The target was the copper-sensing transcriptional repressor CsoR from Eubacteriales.

Target sequence: MKSSSGRSENQPQNSVVEARPPEHPFVDQHQLLQGEVLTRLKKIEGQVRGVYKMIESGRSCSEIVIQLAAIRSAVNRVGATVLTCHMAEIIENNTKDNKDIHASLNEFMDVFKKFS

Starting minibinder: SVNVRAMTAKEFSEYSDEELDELGPFLTLSEQVLMMVAKLFRFAGIPDEEVEELIAELKEQVEEHEEERQ

Modelled complex:
Amino acid sequence: MKSSSGRSENQPQNSVVEARPPEHPFVDQHQLLQGEVLTRLKKIEGQVRGVYKMIESGRSCSEIVIQLAAIRSAVNRVGATVLTCHMAEIIENNTKDNKDIHASLNEFMDVFKKFS
Amino acid sequence: SVNVRAMTAKEFSEYSDEELDELGPFLTLSEQVLMMVAKLFRFAGIPDEEVEELIAELKEQVEEHEEERQ
Repeated sequence: MKSSSGRSENQPQNSVVEARPPEHPFVDQHQLLQGEVLTRLKKIEGQVRGVYKMIESGRSCSEIVIQLAAIRSAVNRVGATVLTCHMAEIIENNTKDNKDIHASLNEFMDVFKKFS
Repeated sequence: SVNVRAMTAKEFSEYSDEELDELGPFLTLSEQVLMMVAKLFRFAGIPDEEVEELIAELKEQVEEHEEERQ
């Protein structure tokens, strides 16, 4: 981050994580990922419409399954992206509360299990 | 396909977004999550040794969940 962090901080209470700047690096992750997710969702929308047309026109089941597998892969990539954003949110909130980063893994698994 | 079960956290984090797009059809959700979370941890500046420990812990929990669903 920029030298605006020329703020001279006293020793942080949790010095083990001094690699983290005082600004909110994990908060901006949500905005960066939002653009990516919307772009991928637009592509998925087209892929779903393509399957609809394939079925409507009587394409073979094997062709349709292959396209469905591509859609599943695209949805999985979106899911992983959103889950990674969620991990970033958990870590930032727990850092504010001085919680152990391992608690973040436990919270993450609660949501991961709902999607997977 | 890539053998994610044998990969270290460093190896997980070395894939670019473009490489992840190319691998996506061959990766499970769990594999993609591990790779992307490892990239997040390194991007956030977490020391490599801690990233390895965190990813190993996460990988174990993910694998236990997958086995319970079987």

All structures and binding outcomes here were predicted by computation, not measured.

With Glu14Asp/Asp17Ser/His65Tyr in the binder, the complex was predicted to be about as stable as before. Tyr65 kept His65's contact with target Lys113 and hydrogen-bonded to its backbone, but gave up target Phe112 and a hydrogen bond to Ser116. Ser17 gained a hydrogen bond to target Arg77, while position 14 had no lasting contact either way. Gains and losses may have cancelled, and the starting design remained the incumbent.

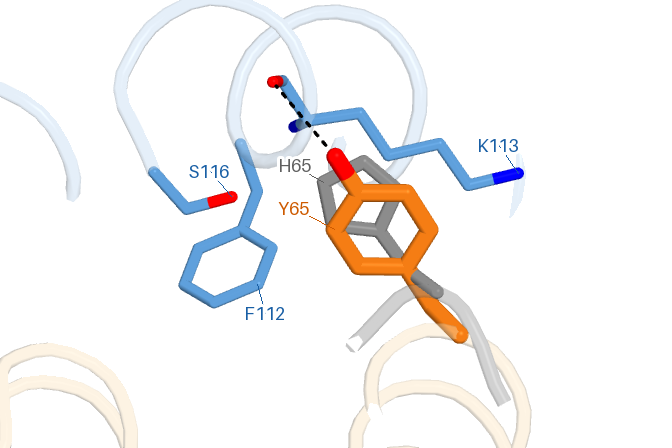
His65Tyr is shown by target Phe112, Lys113 and Ser116, with the old side chain gray, the new one orange and target residues blue. Here and below, any dashes link polar atoms that lie close in one sampled model; some don't hold up in repeat predictions, and the text doesn't count them.

For Phe41Ile/Leu54Lys/Leu58Val, the predicted change in binding was a large decrease. The original side chains covered a mostly hydrophobic target surface, including Met87, Ile91, Ile101, Leu105 and Phe108. Shrinking two and charging the third plausibly spoiled that fit, but the mutant could not be placed reliably, so its contacts were unknown.

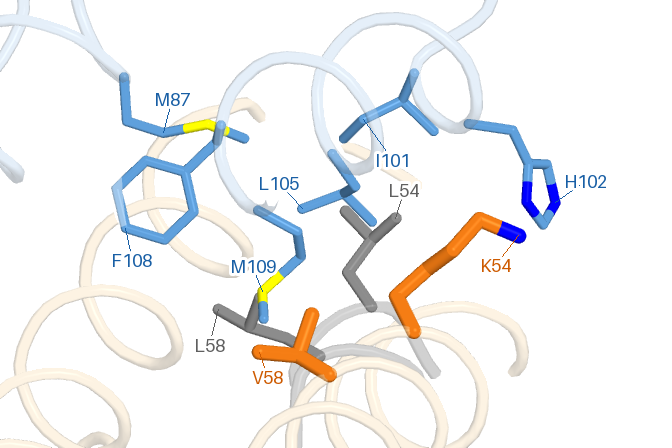
Leu54Lys and Leu58Val are shown with target Met87, Ile101, His102, Leu105, Phe108 and Met109.

As a result of Ala44Lys, predicted affinity rose, and this mutant became the incumbent. In helix 3, Ala44 had rested against target Phe26, which Lys44 only grazed. Neighbouring binder Phe43, however, now met target Phe26 and Val27, so the benefit may have been indirect.

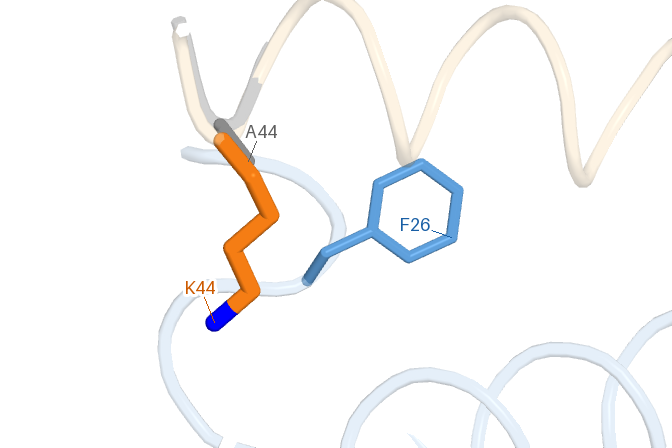
Ala44Lys is shown beside target Phe26.

The Phe43His mutant's modelled engagement with the target held steady, and it was not kept. Histidine retained target Phe26 but lost Val27, while binder Leu29 picked up target Phe112. A smaller, more polar ring seemed acceptable here.

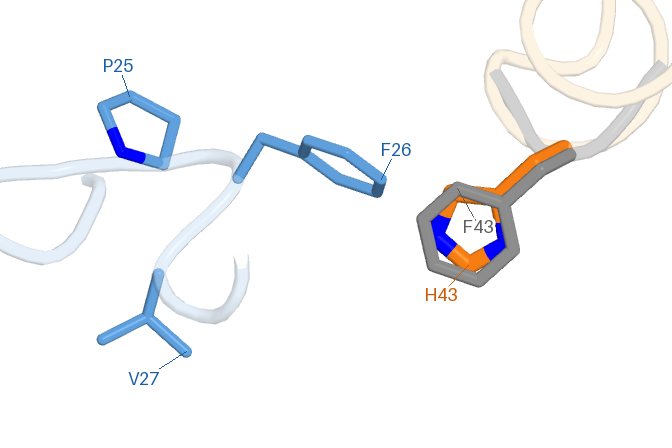
Phe43His is shown with target Pro25, Phe26 and Val27.

When Met36Gln/Glu53Lys/Gln61Met was introduced into the incumbent, predicted binding was essentially unchanged, so the incumbent stayed. Gln36 preserved methionine's contacts with target Ala80 and Thr84 and hydrogen-bonded to Thr81. In helix 4, Met61 reached beyond target Met109 to Leu105 and Asn106, but position 53 lost target His102 and binder Leu54 lost target Leu105.

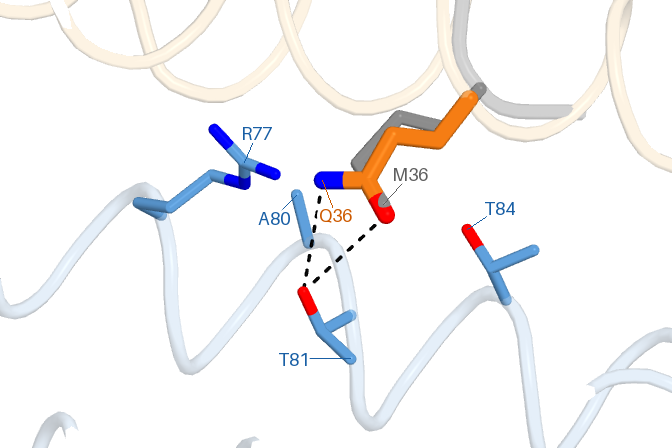
Met36Gln is shown with target Arg77, Ala80, Thr81 and Thr84.

Phe41Tyr/Leu54Lys/Glu57Lys appeared to impair binding in the model. Of Phe41's target partners, Met87, Ile91 and Leu105, tyrosine kept only Ile91. Lys54 merely brushed target Ile101, where leucine had nestled against Ile101, His102 and Leu105, and Lys57 lost glutamate's hydrogen bond to target His102. Added polarity probably suited this greasy patch poorly, though no single mutation could be blamed.

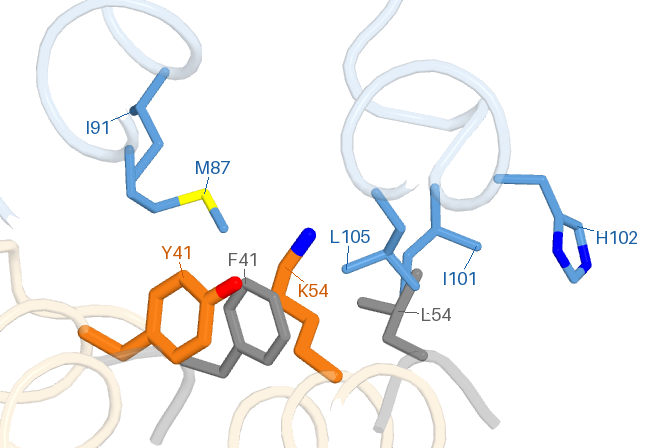
Phe41Tyr and Leu54Lys are shown with target Met87, Ile91, Ile101, His102 and Leu105.

Once the binder acquired Asp21Trp, the complex was predicted to be less stable. Asp21, in helix 2, had formed salt bridges with target Arg40 and Arg77. Tryptophan lay against both arginines and target Pro21 and Pro22, but offered no opposing charge, and binder Gly24 lost its backbone hydrogen bond to target Ser73. The extra packing apparently could not replace those polar interactions.

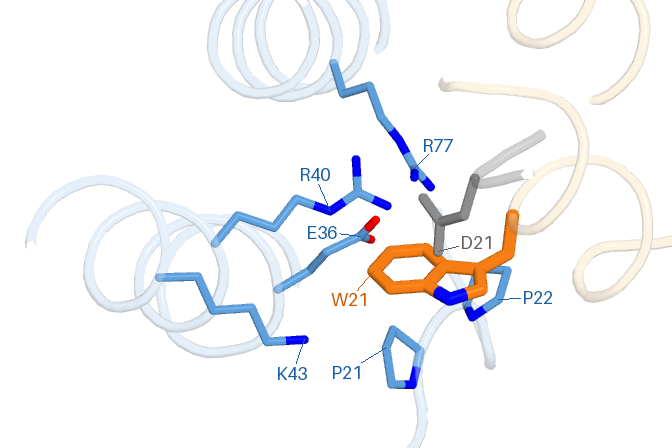
Asp21Trp is shown with target Pro21, Pro22, Arg40 and Arg77.

For Phe43Glu, the computed change in binding was negligible, and the incumbent stood. Glutamate gave up the ring's contacts with target Phe26 and Val27 and formed no lasting replacements, suggesting that this packing was dispensable and did not by itself explain the earlier gain from Ala44Lys.

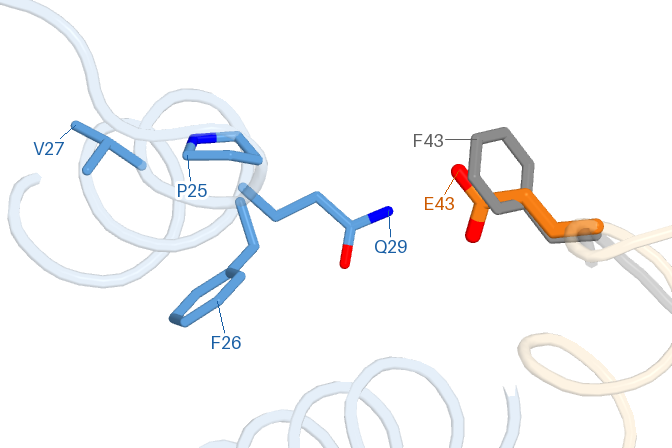
Phe43Glu is shown with target Pro25, Phe26, Val27 and Gln29.

As a result of Leu40Trp, predicted affinity fell. In helix 3, leucine had fitted against target Thr84, Met87 and Ala88, and tryptophan exchanged Met87 for Ile91. Binder Phe43 and Leu54 also lost target Val27 and His102, respectively, so the bulky ring may have disturbed the surrounding fit.

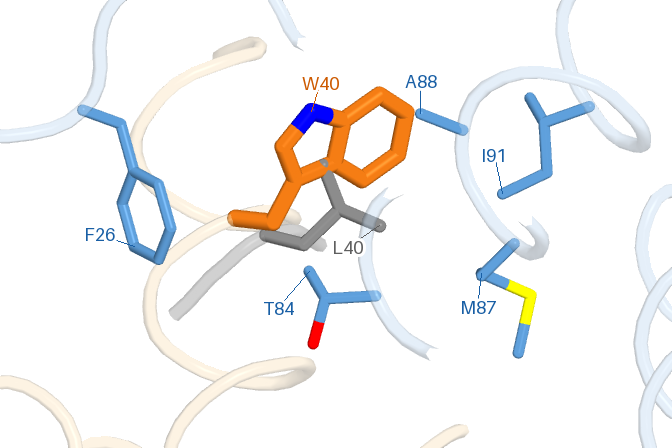
Leu40Trp is shown with target Phe26, Thr84, Met87, Ala88 and Ile91.

The Val62Tyr mutant's engagement with the target was predicted to fade. Valine, in helix 4, had sat against target Met109 and Phe112, whereas tyrosine met Phe112 and Ser116. Binder His65 lost its hydrogen bond to that serine, consistent with a large ring crowding a site suited to something compact.

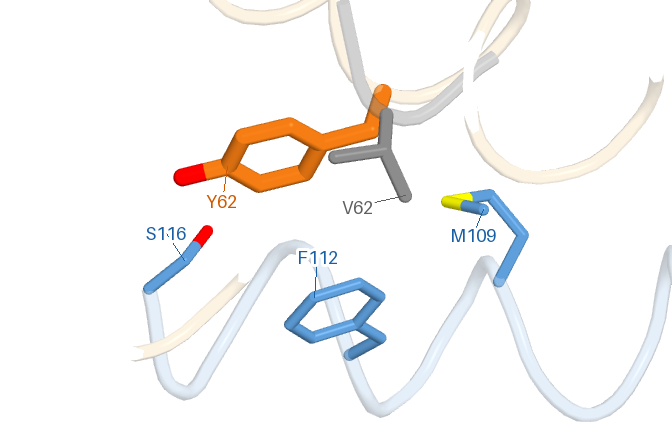
Val62Tyr is shown with target Met109, Phe112 and Ser116.

Putting Leu58Ile into the incumbent left predicted binding about the same, and leucine was retained. Isoleucine touched target Leu105 instead of Phe108 and Met109. Among other shifts, binder Leu40 gained target Ile91, while binder Glu50 approached the similarly charged target Asp100. The patch seemed to tolerate a differently branched hydrophobe of equal size.

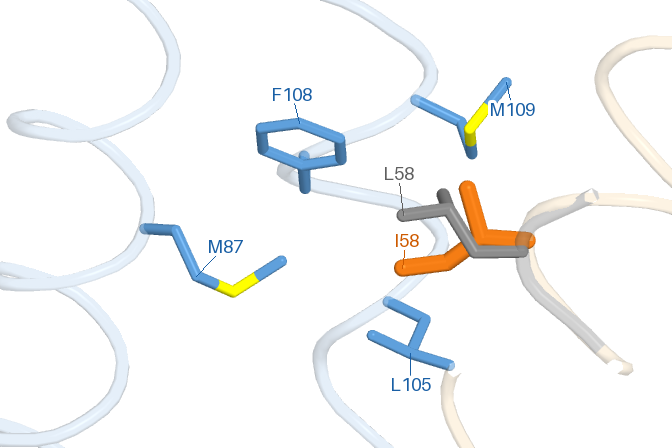
Leu58Ile is shown with target Met87, Leu105, Phe108 and Met109.

Gln32Asn/Met36Gln/Glu53Lys appeared to weaken modelled binding. Asn32 settled against target Arg77 and Ala80, which glutamine had only skimmed, and Gln36 again hydrogen-bonded to target Thr81. However, position 53 lost target His102, and binder Phe41 lost target Met87. The earlier neutral mutant sharing Met36Gln/Glu53Lys had carried Gln61Met, so either Asn32 hurt here or Met61 may have compensated there.

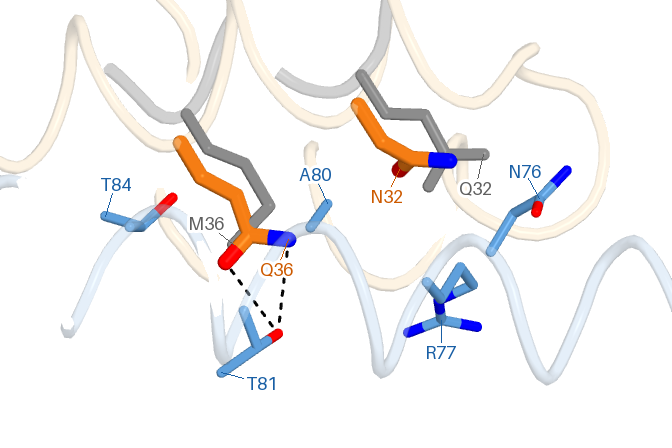
Gln32Asn and Met36Gln are shown with target Asn76, Arg77, Ala80, Thr81 and Thr84.

With Phe43Trp, the complex was expected to be about as stable as the incumbent's, and the mutation was dropped. Tryptophan held target Val27 but let go of Phe26, another sign that this position was permissive.

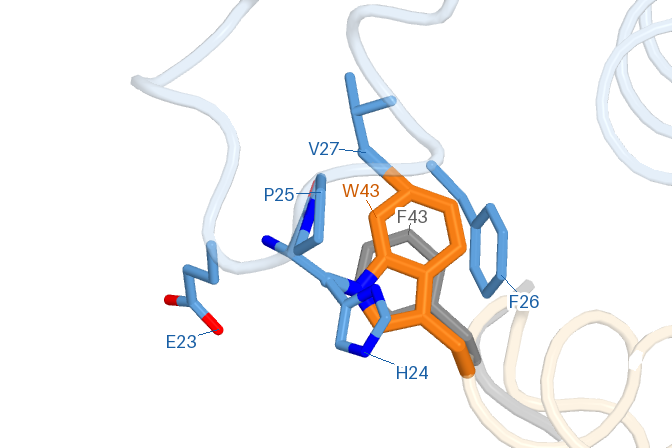
Phe43Trp is shown with target Glu23, His24, Pro25, Phe26 and Val27.

For Gln32Leu, the predicted change in binding was an increase, and it joined Ala44Lys in the incumbent. Glutamine, in helix 3, had hardly reached target Asn76, Arg77 and Ala80, while leucine made firmer contact with the latter two. It probably suited alanine's methyl group and arginine's aliphatic stem well enough to outweigh the lost hydrogen bond between binder Gly24 and target Ser73.

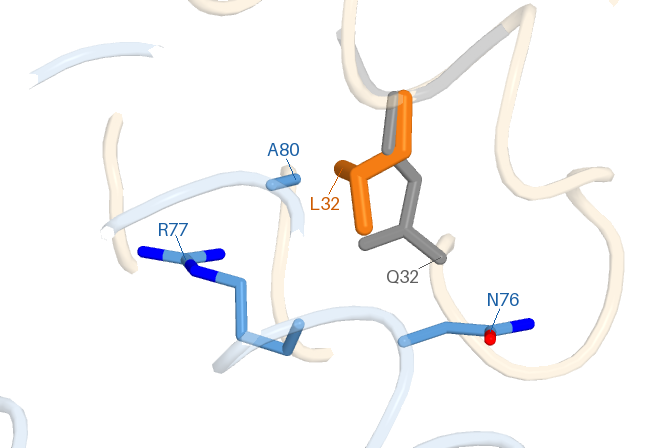
Gln32Leu is shown with target Asn76, Arg77 and Ala80.

From Gln61Met alone, predicted affinity was neither gained nor lost. Methionine again added target Leu105 and Asn106 to the existing Met109 contact, but that wider reach was not enough to displace the incumbent.

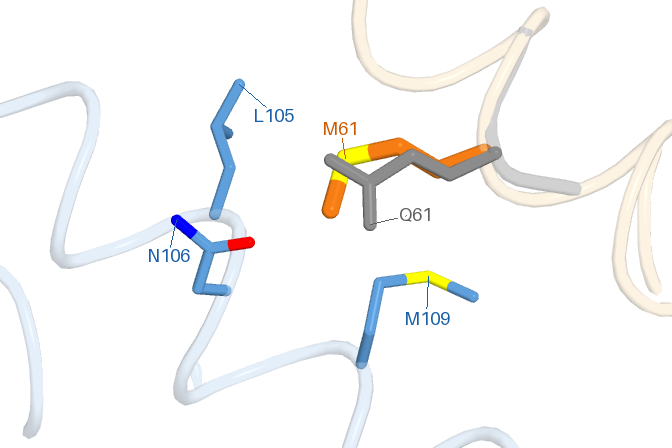
Gln61Met is shown with target Leu105, Asn106 and Met109.

The Glu31Asp/Phe43Glu/Gln61Met mutant's engagement was predicted to strengthen, and all three mutations were carried forward. Met61 spread from target Met109 onto Leu105 and Asn106, position 43 lost target Phe26, and position 31 had no persistent contact before or after. Gln61Met had been neutral alone, as had Phe43Glu in an earlier incumbent, and Glu31Asp was never isolated. The contacts did not explain why the combination helped.

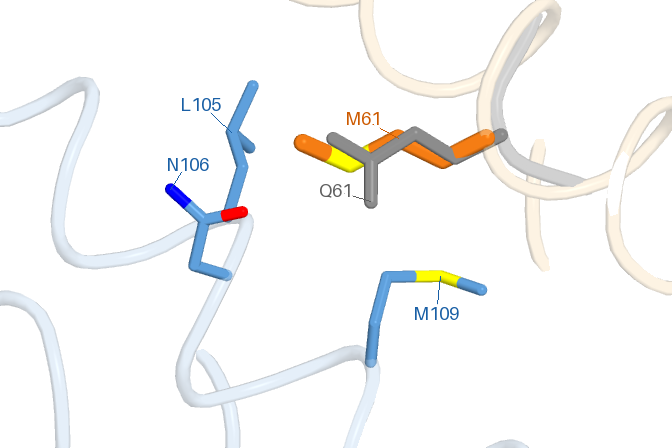
Gln61Met is shown beside target Leu105, Asn106 and Met109.

When Met36Trp was introduced into the incumbent, predicted binding weakened. Methionine had lain over target Ala80 and Thr81, whereas tryptophan contacted Arg77 and Thr84. The rigid ring perhaps could not settle over those small residues as a flexible chain could.

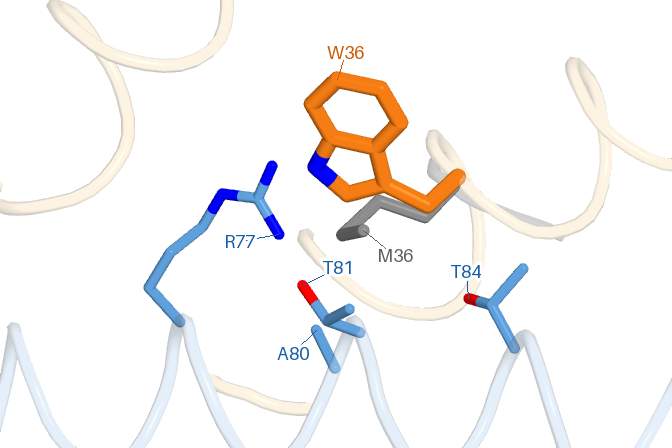
Met36Trp is shown with target Arg77, Ala80, Thr81 and Thr84.

The best design overall carried Glu31Asp/Gln32Leu/Phe43Glu/Ala44Lys/Gln61Met. It was predicted to bind far better than the start, with a confidently modelled interface.

Final sequence: SVNVRAMTAKEFSEYSDEELDELGPFLTLSDLVLMMVAKLFREKGIPDEEVEELIAELKEMVEEHEEERQ

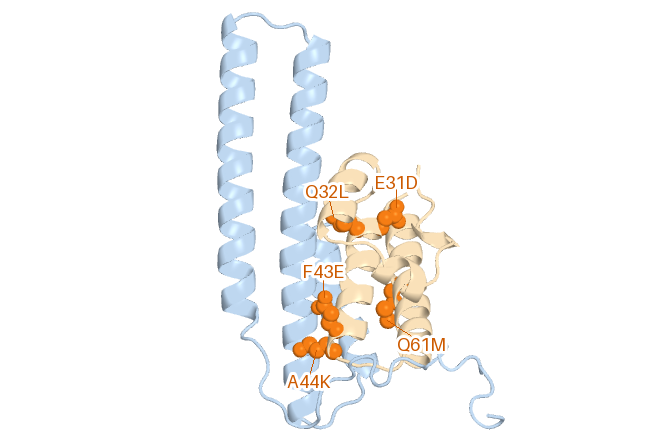
The whole final complex is shown with the target pale blue, the binder pale orange and side chains differing from the start as orange spheres.

The predictions favored a hydrophobic face on binder helices 3 and 4. That meant leucine at 32 against target Arg77 and Ala80, flexible methionine at 36 over Ala80 and Thr81, and binder Leu40 and Phe41 around target Met87. It also meant aliphatic side chains at 54 and 58 along the target's Ile101 to Met109 stretch, and compact valine at 62 against target Met109 and Phe112. Binder Leu29, Val33 and Val37 completed this face but were never varied.

Around it, the models favored an acidic residue at binder position 21 for target Arg40 and Arg77, with binder Asp17 also pairing with Arg77 in the final design. That design kept hydrogen bonds from Glu57 to target His102 and from His65 and Arg69 to target Ser116. Lysine was preferred to alanine at binder position 44, position 43 was forgiving, and Met61 figured in a gain only in combination. The predictions argued against tryptophan at 21, 36 or 40, tyrosine at 62, and combinations that shrank or added polarity to the binder's cluster at 41, 54 and 58.